Target, the FeoB cytosolic helical domain-containing protein from Methanothrix: MPFIPAAASCGVLRLKINKVEEVIKECTALNGKYPKRWLAIKMLEGDERVMEQTRADLSSSQLAKILCIIKAGEAAIK

Starting binder, a nanobody: QVQLQESGGGLVQAGGSLRLSCAASGSSISRYVAGWYRQAPGKQREFVAISYLSLSADAGSVKGRFTISRDNAKNTVYLQMNSLEPEDTAVYYCNVAPGYVNYWGQGTQVTVSA

Predicted complex (target, then binder):
Amino acid sequence: MPFIPAAASCGVLRLKINKVEEVIKECTALNGKYPKRWLAIKMLEGDERVMEQTRADLSSSQLAKILCIIKAGEAAIK
Amino acid sequence: QVQLQESGGGLVQAGGSLRLSCAASGSSISRYVAGWYRQAPGKQREFVAISYLSLSADAGSVKGRFTISRDNAKNTVYLQMNSLEPEDTAVYYCNVAPGYVNYWGQGTQVTVSA
Repeated sequence: MPFIPAAASCGVLRLKINKVEEVIKECTALNGKYPKRWLAIKMLEGDERVMEQTRADLSSSQLAKILCIIKAGEAAIK
Repeated sequence: QVQLQESGGGLVQAGGSLRLSCAASGSSISRYVAGWYRQAPGKQREFVAISYLSLSADAGSVKGRFTISRDNAKNTVYLQMNSLEPEDTAVYYCNVAPGYVNYWGQGTQVTVSA
């Protein structure tokens, strides 16, 4: 088991959380519905229930950005 | 290891439709991010559509004309392409990203004639 990935994953995960949170902050339809950082974390975790509940509040562009952020490195922690 | 094979490309008139398929083998892709990308001559590879679990999204450049979908029982990802325009002419690539490893297919040519 590679030792370095756990430490690098902490920094990489924080960066991804920040990036998803920034997309969420731009979505006015989500204002007041969820803690934004909590929502970012839930989306990165692949929480299908939370993602389905928020799908209608995200534009197609915002959703694409979020899914691309998930793609870029979440599986590196596997 | 995952191996991806695209199919369904070809020549089609403007306004027509095609359905691309990406069959995966080696392991299940049901919980992996899957996507479609395209590359026209002289241009960089461009995002088209992405799917993760029950969610999907497409690029603004395709103007809602393309739909990504999955059939997990067949371990296959699809791209339904409607209202095709000559500007959609490109090689289309399937991508599956389990972790930090990206798997790509060889691509399938789509040519849209006026």

The site is largely helical. Target M51, L63, A64, L67, C68 and I70 form a nonpolar patch, bordered by G46 and the charged E48, E52, R55 and K71. The binder covers it with CDR2 residues I50, Y52, L53, L55 and A57 and framework F47, while binder V33, Y37, A97 and N102 meet target K71. Numbering is sequential along each chain and follows no antibody scheme.

None of these binders has been made or assayed, so every structure and binding effect is a prediction. Each mutant is compared with the parent sequence, the best design up to that point.

## Mutant 1: Y52I/S54Y

Y52I/S54Y is predicted to impair binding severely. In the parent's CDR2, Y52 lies against target G46, M51, L67 and I70, while S54 grazes target E48 and E52. The mutant cannot be placed reliably. Isoleucine may cover too little of the patch, or tyrosine may crowd its acidic edge.

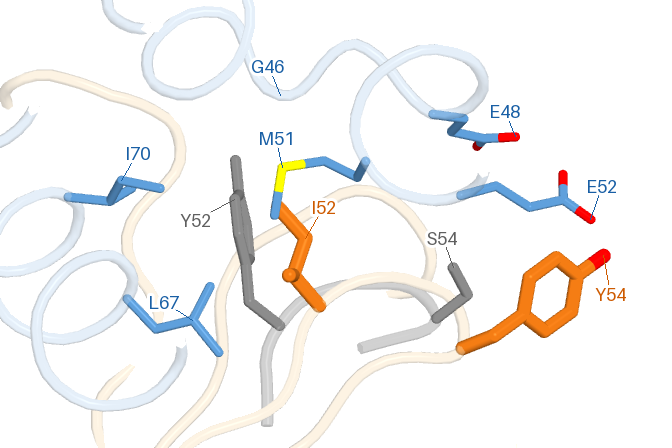
Y52I/S54Y near target G46, E48, M51, E52, L67 and I70, with old side chains gray, new ones orange and target residues blue. Only one of the repeated predictions is pictured each time, with dashes for its possible hydrogen bonds; the text follows the consensus of the predictions, so the two can differ.

## Mutant 2: Y52N/Y100L

Predicted affinity is far lower with Y52N/Y100L, and no dependable pose emerges. Binder Y100, in CDR3, has no stable contact to lose. Suspicion therefore falls on position 52, where a small polar amide replaces a ring resting on nonpolar surface.

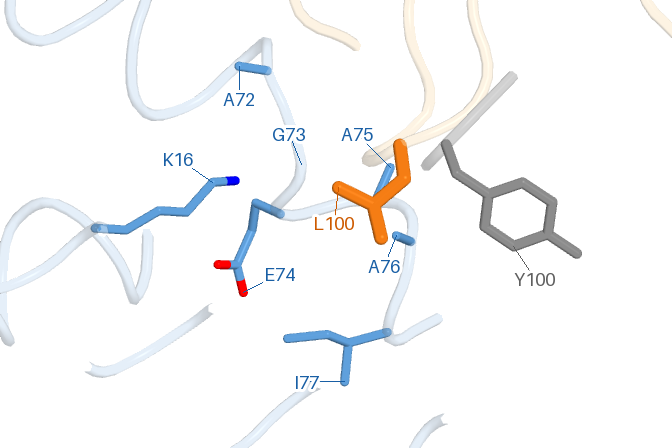
Y100L, overlaid on the parent's pose, near target K16 and A72 to I77.

## Mutant 3: V33L/Y52W

V33L/Y52W is computed to be unfavorable. Binder V33, in CDR1, touches target I70 and K71, and Y52 shares the contact with I70. Enlarging both may overfill this space, though the mutant's pose is too uncertain to tell.

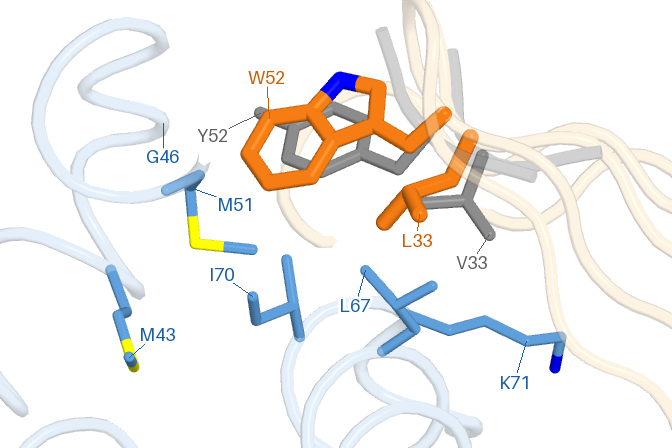
V33L/Y52W near target G46, M51, L67, I70 and K71.

## Mutant 4: L55G/A57Y

L55G/A57Y is predicted to impair binding greatly, leaving no credible pose. Binder L55 reaches target M51, R55, L63 and L67, and A57 fits against target L63 and A64. Glycine removes a hydrophobic side chain, while tyrosine may need more room than the helix allows.

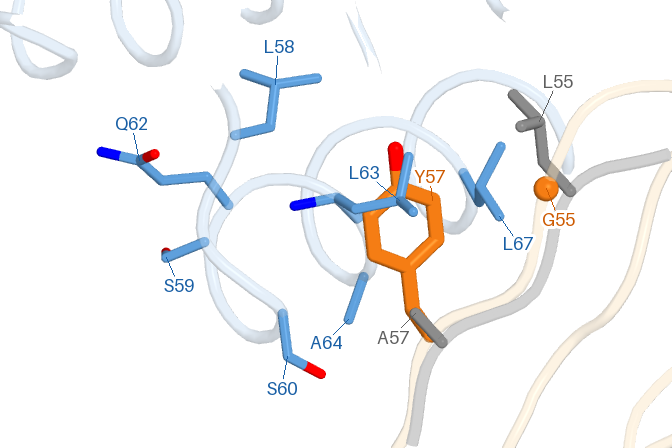
L55G/A57Y, overlaid on the parent's pose, near target S60, L63, A64 and L67.

## Mutant 5: P98D/G99H

P98D/G99H is predicted to improve binding and becomes the parent sequence. Previously, these CDR3 positions offer only a glancing contact between G99 and target K71. Now the D98 backbone hydrogen-bonds to that of target A72, using a loop freed of proline's constraints. Binder H99 rests against target I4, L44 and I70, with hydrogen bonds to K16 and the backbones of L44 and I70.

The pose also shifts. Binder S54 and N95 gain hydrogen bonds to target E52 and K71, respectively, while some packing on target C68 and K71 is lost. The benefit cannot be assigned to either substitution alone.

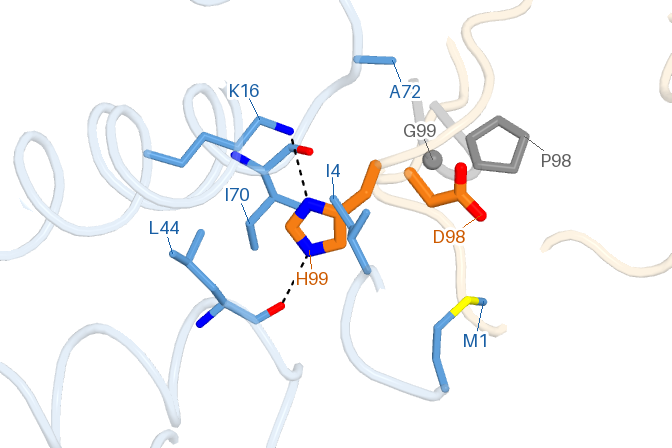
P98D/G99H near target I4, K16, L44, I70 and A72, with the old binder overlaid on the new pose.

## Mutant 6: Y52V/N102Y

Y52V/N102Y is computed to be highly unfavorable, and its placement is uncertain. Valine probably cannot span the patch that binder Y52 covers. In CDR3, tyrosine replaces the amide of N102, which in this parent hydrogen-bonds to the backbone of target A72.

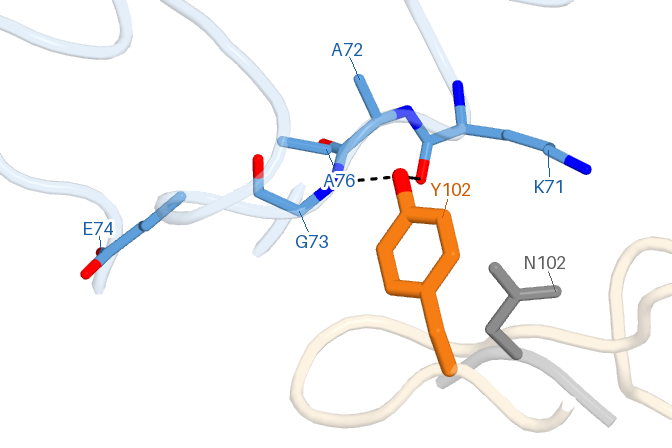
N102Y near target K71, A72, G73, E74 and A76.

## Mutant 7: S30R/V33L/L55M

Predicted affinity is lower with S30R/V33L/L55M. In CDR1, R30 forms a salt bridge to target E48 where serine had no lasting contact, and M55 keeps leucine's partners. Binder L33, however, trades target K71 for L67, and binder Y52 loses target I70, despite gaining a backbone partner in target G46. The larger L33 may be displacing the ring.

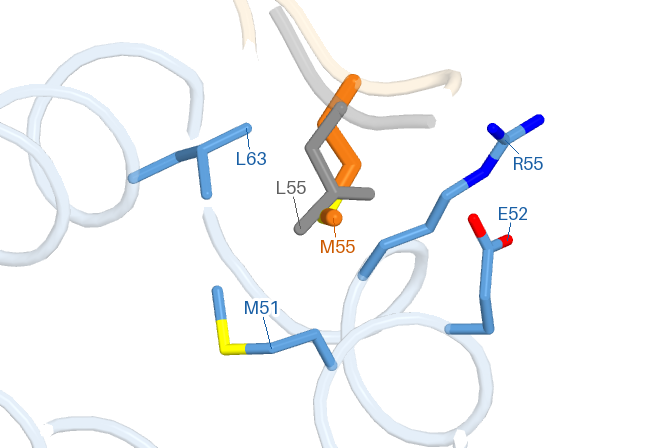
L55M near target M51, E52, R55 and L63.

## Mutant 8: R31G/S56T

R31G/S56T leaves predicted affinity essentially unchanged, and the parent is kept. Binder position 56 only brushes target L63 with either side chain. Glycine gives up R31's salt bridge to target E48 and hydrogen bond to the G46 backbone. These seem dispensable here, perhaps because water competes for exposed polar groups.

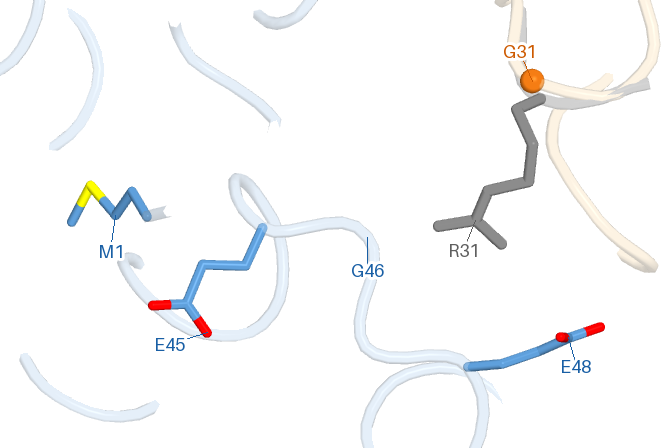
R31G near target M1, E45, G46 and E48.

## Mutant 9: V33L/L55M/N102S

V33L/L55M/N102S is predicted to impair binding. Binder M55 again preserves leucine's contacts, while S102 loses the hydrogen bond to target A72. L33 extends to target L67, and once more binder Y52 loses target I70. The repetition supports crowding by L33, although L55M is present both times.

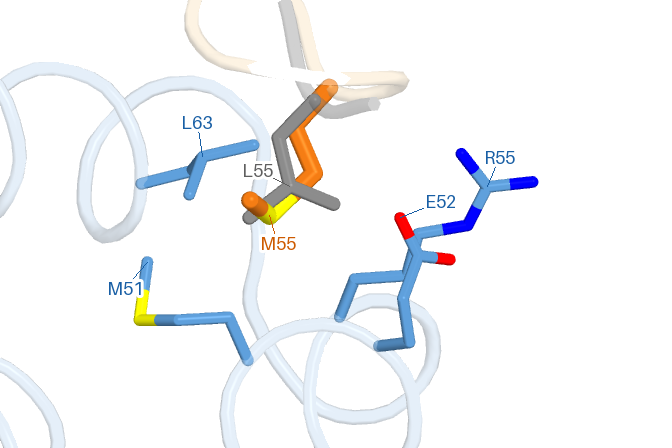
L55M beside target M51, E52, R55 and L63.

## Mutant 10: L53K/D58V/D98K

L53K/D58V/D98K is computed to be unfavorable. Binder K53 stays against target E48 and hydrogen-bonds to the G46 backbone, while V58 loses a faint contact with target S60. K98 lacks aspartate's backbone bond to target A72. The pose shifts and the bond from binder S54 to target E52 disappears, so the cost may be spread across the interface.

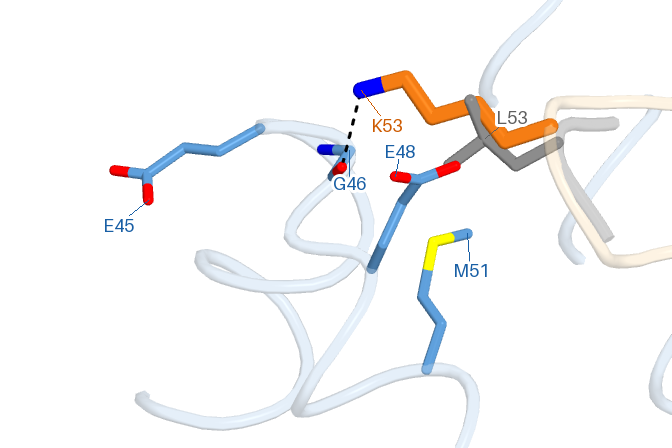
L53K near target E45, G46, E48 and M51.

## Mutant 11: S56E/Y100D

Predicted affinity is much lower with S56E/Y100D, which has no trustworthy pose. In this parent, binder Y100 lies on target I4 and P5, and S56 skims target L63. Both substitutions put carboxylates beside nonpolar residues, where shedding water is probably costly.

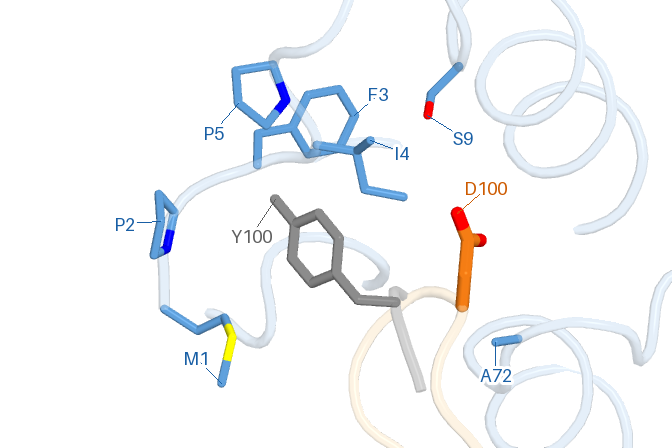
Y100D, overlaid on the parent's pose, near target F3, I4, P5 and A72.

## Mutant 12: S30R/L55M/A97D

S30R/L55M/A97D is computed to be favorable and is carried forward. Binder R30 pairs with target E48, and M55 adds target L67 to leucine's contacts. Where A97 merely touched target K71, D97 forms a salt bridge with it and a hydrogen bond to the A72 backbone, although binder Y37 loses a hydrogen bond to that lysine.

Mutant 7 also contains S30R/L55M. The better result here therefore reflects adding D97, keeping V33, or both.

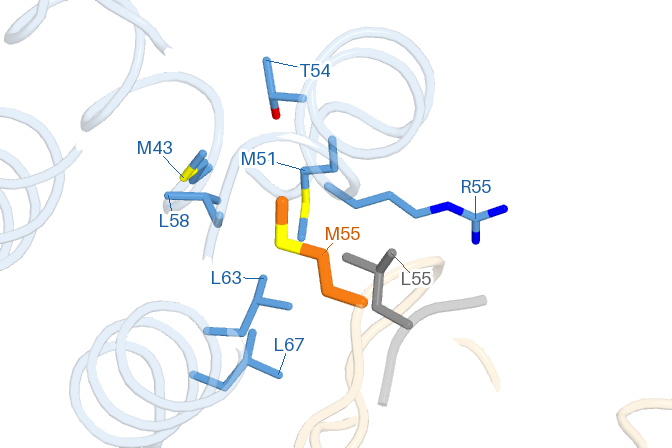
L55M near target M51, T54, R55, L58, L63 and L67.

## Mutant 13: S54N/S56M

S54N/S56M is predicted to impair binding sharply. Binder S54 now nestles against target E52 and R55 and hydrogen-bonds to the E52 backbone. N54 retains only the bond from its own backbone to target R55, and M56 makes just marginal contacts. Serine's short hydroxyl side chain seems to fit this helix better than an amide.

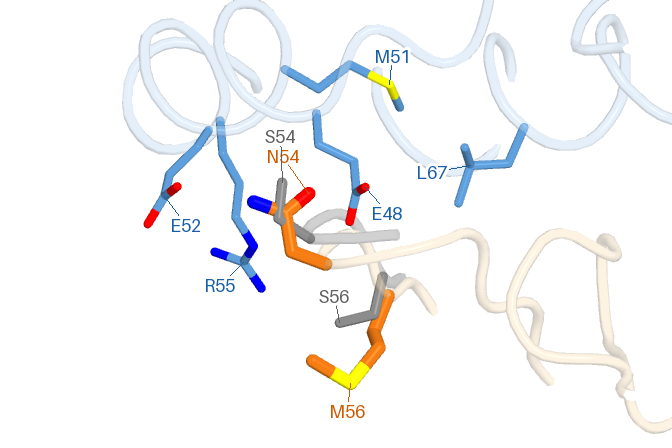
S54N/S56M near target E48, M51, E52, R55 and L67.

## Mutant 14: L53Y/S54W

L53Y/S54W is computed to be strongly unfavorable, with no reliable complex. Binder L53 sits against target G46, E48 and M51, next to the snug S54. Adjacent aromatic rings probably cannot fit here, and tryptophan lacks serine's hydroxyl.

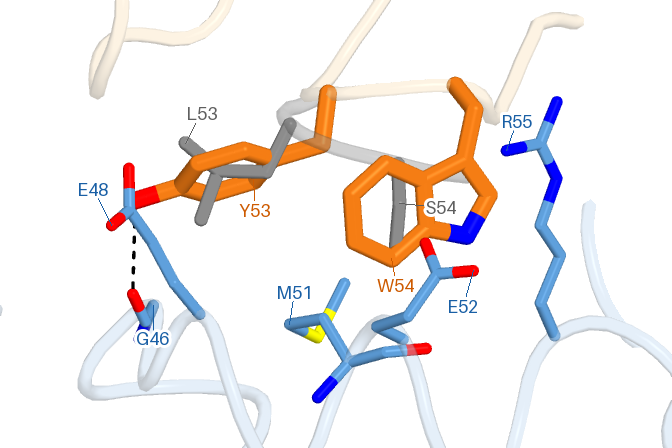
L53Y/S54W near target G46, E48, M51, E52 and R55.

## Mutant 15: Y100M/N102S

Predicted affinity is higher with Y100M/N102S, which becomes the parent sequence. Binder Y100 had been packing against target F3 and N102 bonding to target K71, whereas both replacements touch the target only lightly. Binder D97 gains a hydrogen bond to the backbone of target G73. CDR3 may settle better around D97, but the contacts explain the gain only partly.

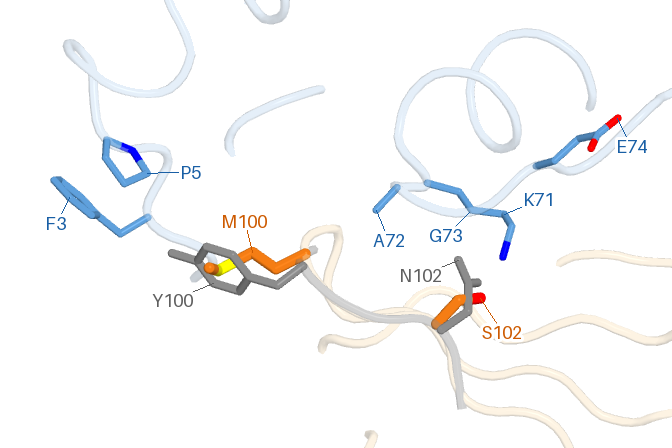
Y100M/N102S near target F3, P5, K71, A72 and G73.

## Mutant 16: R30I/H99A

R30I/H99A is predicted to impair binding markedly. Isoleucine removes the salt bridge from binder R30 to target E48. H99 by now only grazes target I70 and A72, so alanine loses little directly. Binder L53 also loses target M51, and S54 loses target E52, suggesting that R30 helps hold CDR2 in place.

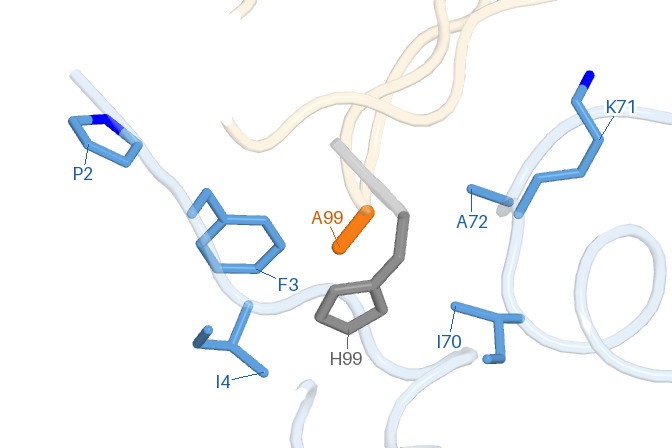
H99A near target F3, I4, I70, K71 and A72.

## Mutant 17: R30S/A57V

Predicted affinity is far lower with R30S/A57V. The salt bridge to target E48 is again lost, and binder V57 exchanges target L63 for S60 while keeping A64. Binder S54 loses its grip on target E52, as in mutant 16. This points to a role for R30, though valine's bulk may also nudge the loop.

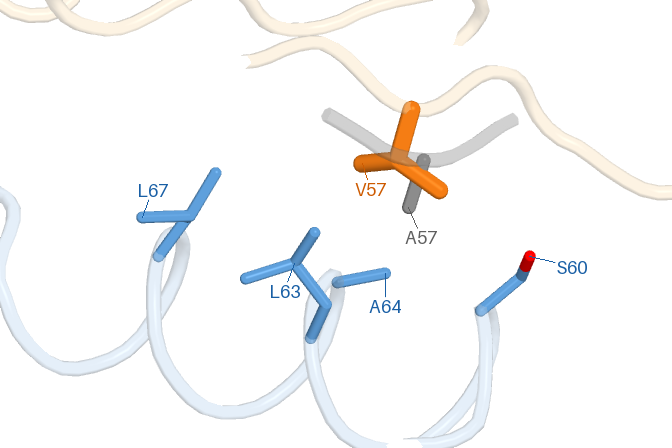
A57V near target S60, L63, A64 and L67.

## Mutant 18: S54R/D97Y/V101S

S54R/D97Y/V101S is computed to be very unfavorable. Binder R54 gains a salt bridge to target E52 but loses serine's close packing and bond to that residue's backbone. Y97 still touches target K71, without aspartate's salt bridge or bonds to the A72 and G73 backbones. Binder S101 gives up only a faint contact with target A72. The new charge pair apparently cannot repay these losses.

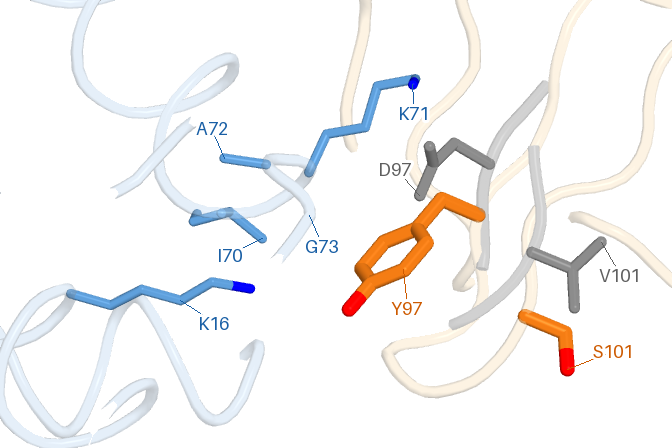
D97Y/V101S near target K16, I70, K71, A72 and G73.

## What the target favors

The best design is mutant 15: QVQLQESGGGLVQAGGSLRLSCAASGSSIRRYVAGWYRQAPGKQREFVAISYLSMSADAGSVKGRFTISRDNAKNTVYLQMNSLEPEDTAVYYCNVDDHMVSYWGQGTQVTVSA

It carries S30R/L55M/A97D/P98D/G99H/Y100M/N102S. Its predicted affinity is far higher than that of the starting binder, and its interface is modelled with confidence.

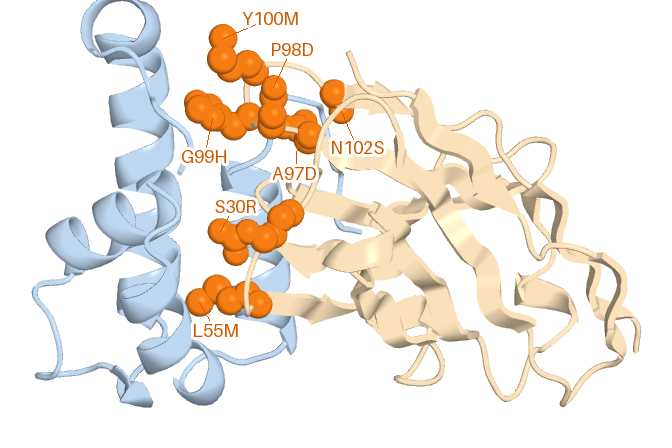
The final complex, with the target pale blue, the binder pale orange and side chains that differ from the start as orange spheres.

The predictions favor a hydrophobic CDR2 over target M51, L63, L67 and I70: binder I50, Y52, L53, methionine or leucine at 55, and a small A57, supported by framework F47. Polar anchors flank this core. On one side, binder R30 pairs with target E48 and S54 fits against target E52 and R55. On the other, binder D97 and N95 hold target K71, with D97 also bonding to the A72 and G73 backbones. Binder D98, H99, M100 and S102 accompany predicted gains but have little direct contact in the final model, so they may act through loop shape.

The predictions disfavor replacing binder Y52, R30 or D97, enlarging V33, S54 or A57, removing the side chain at 55, and placing acids at 56 and 100 together. Because every mutant combines substitutions, these preferences for individual positions remain inferences.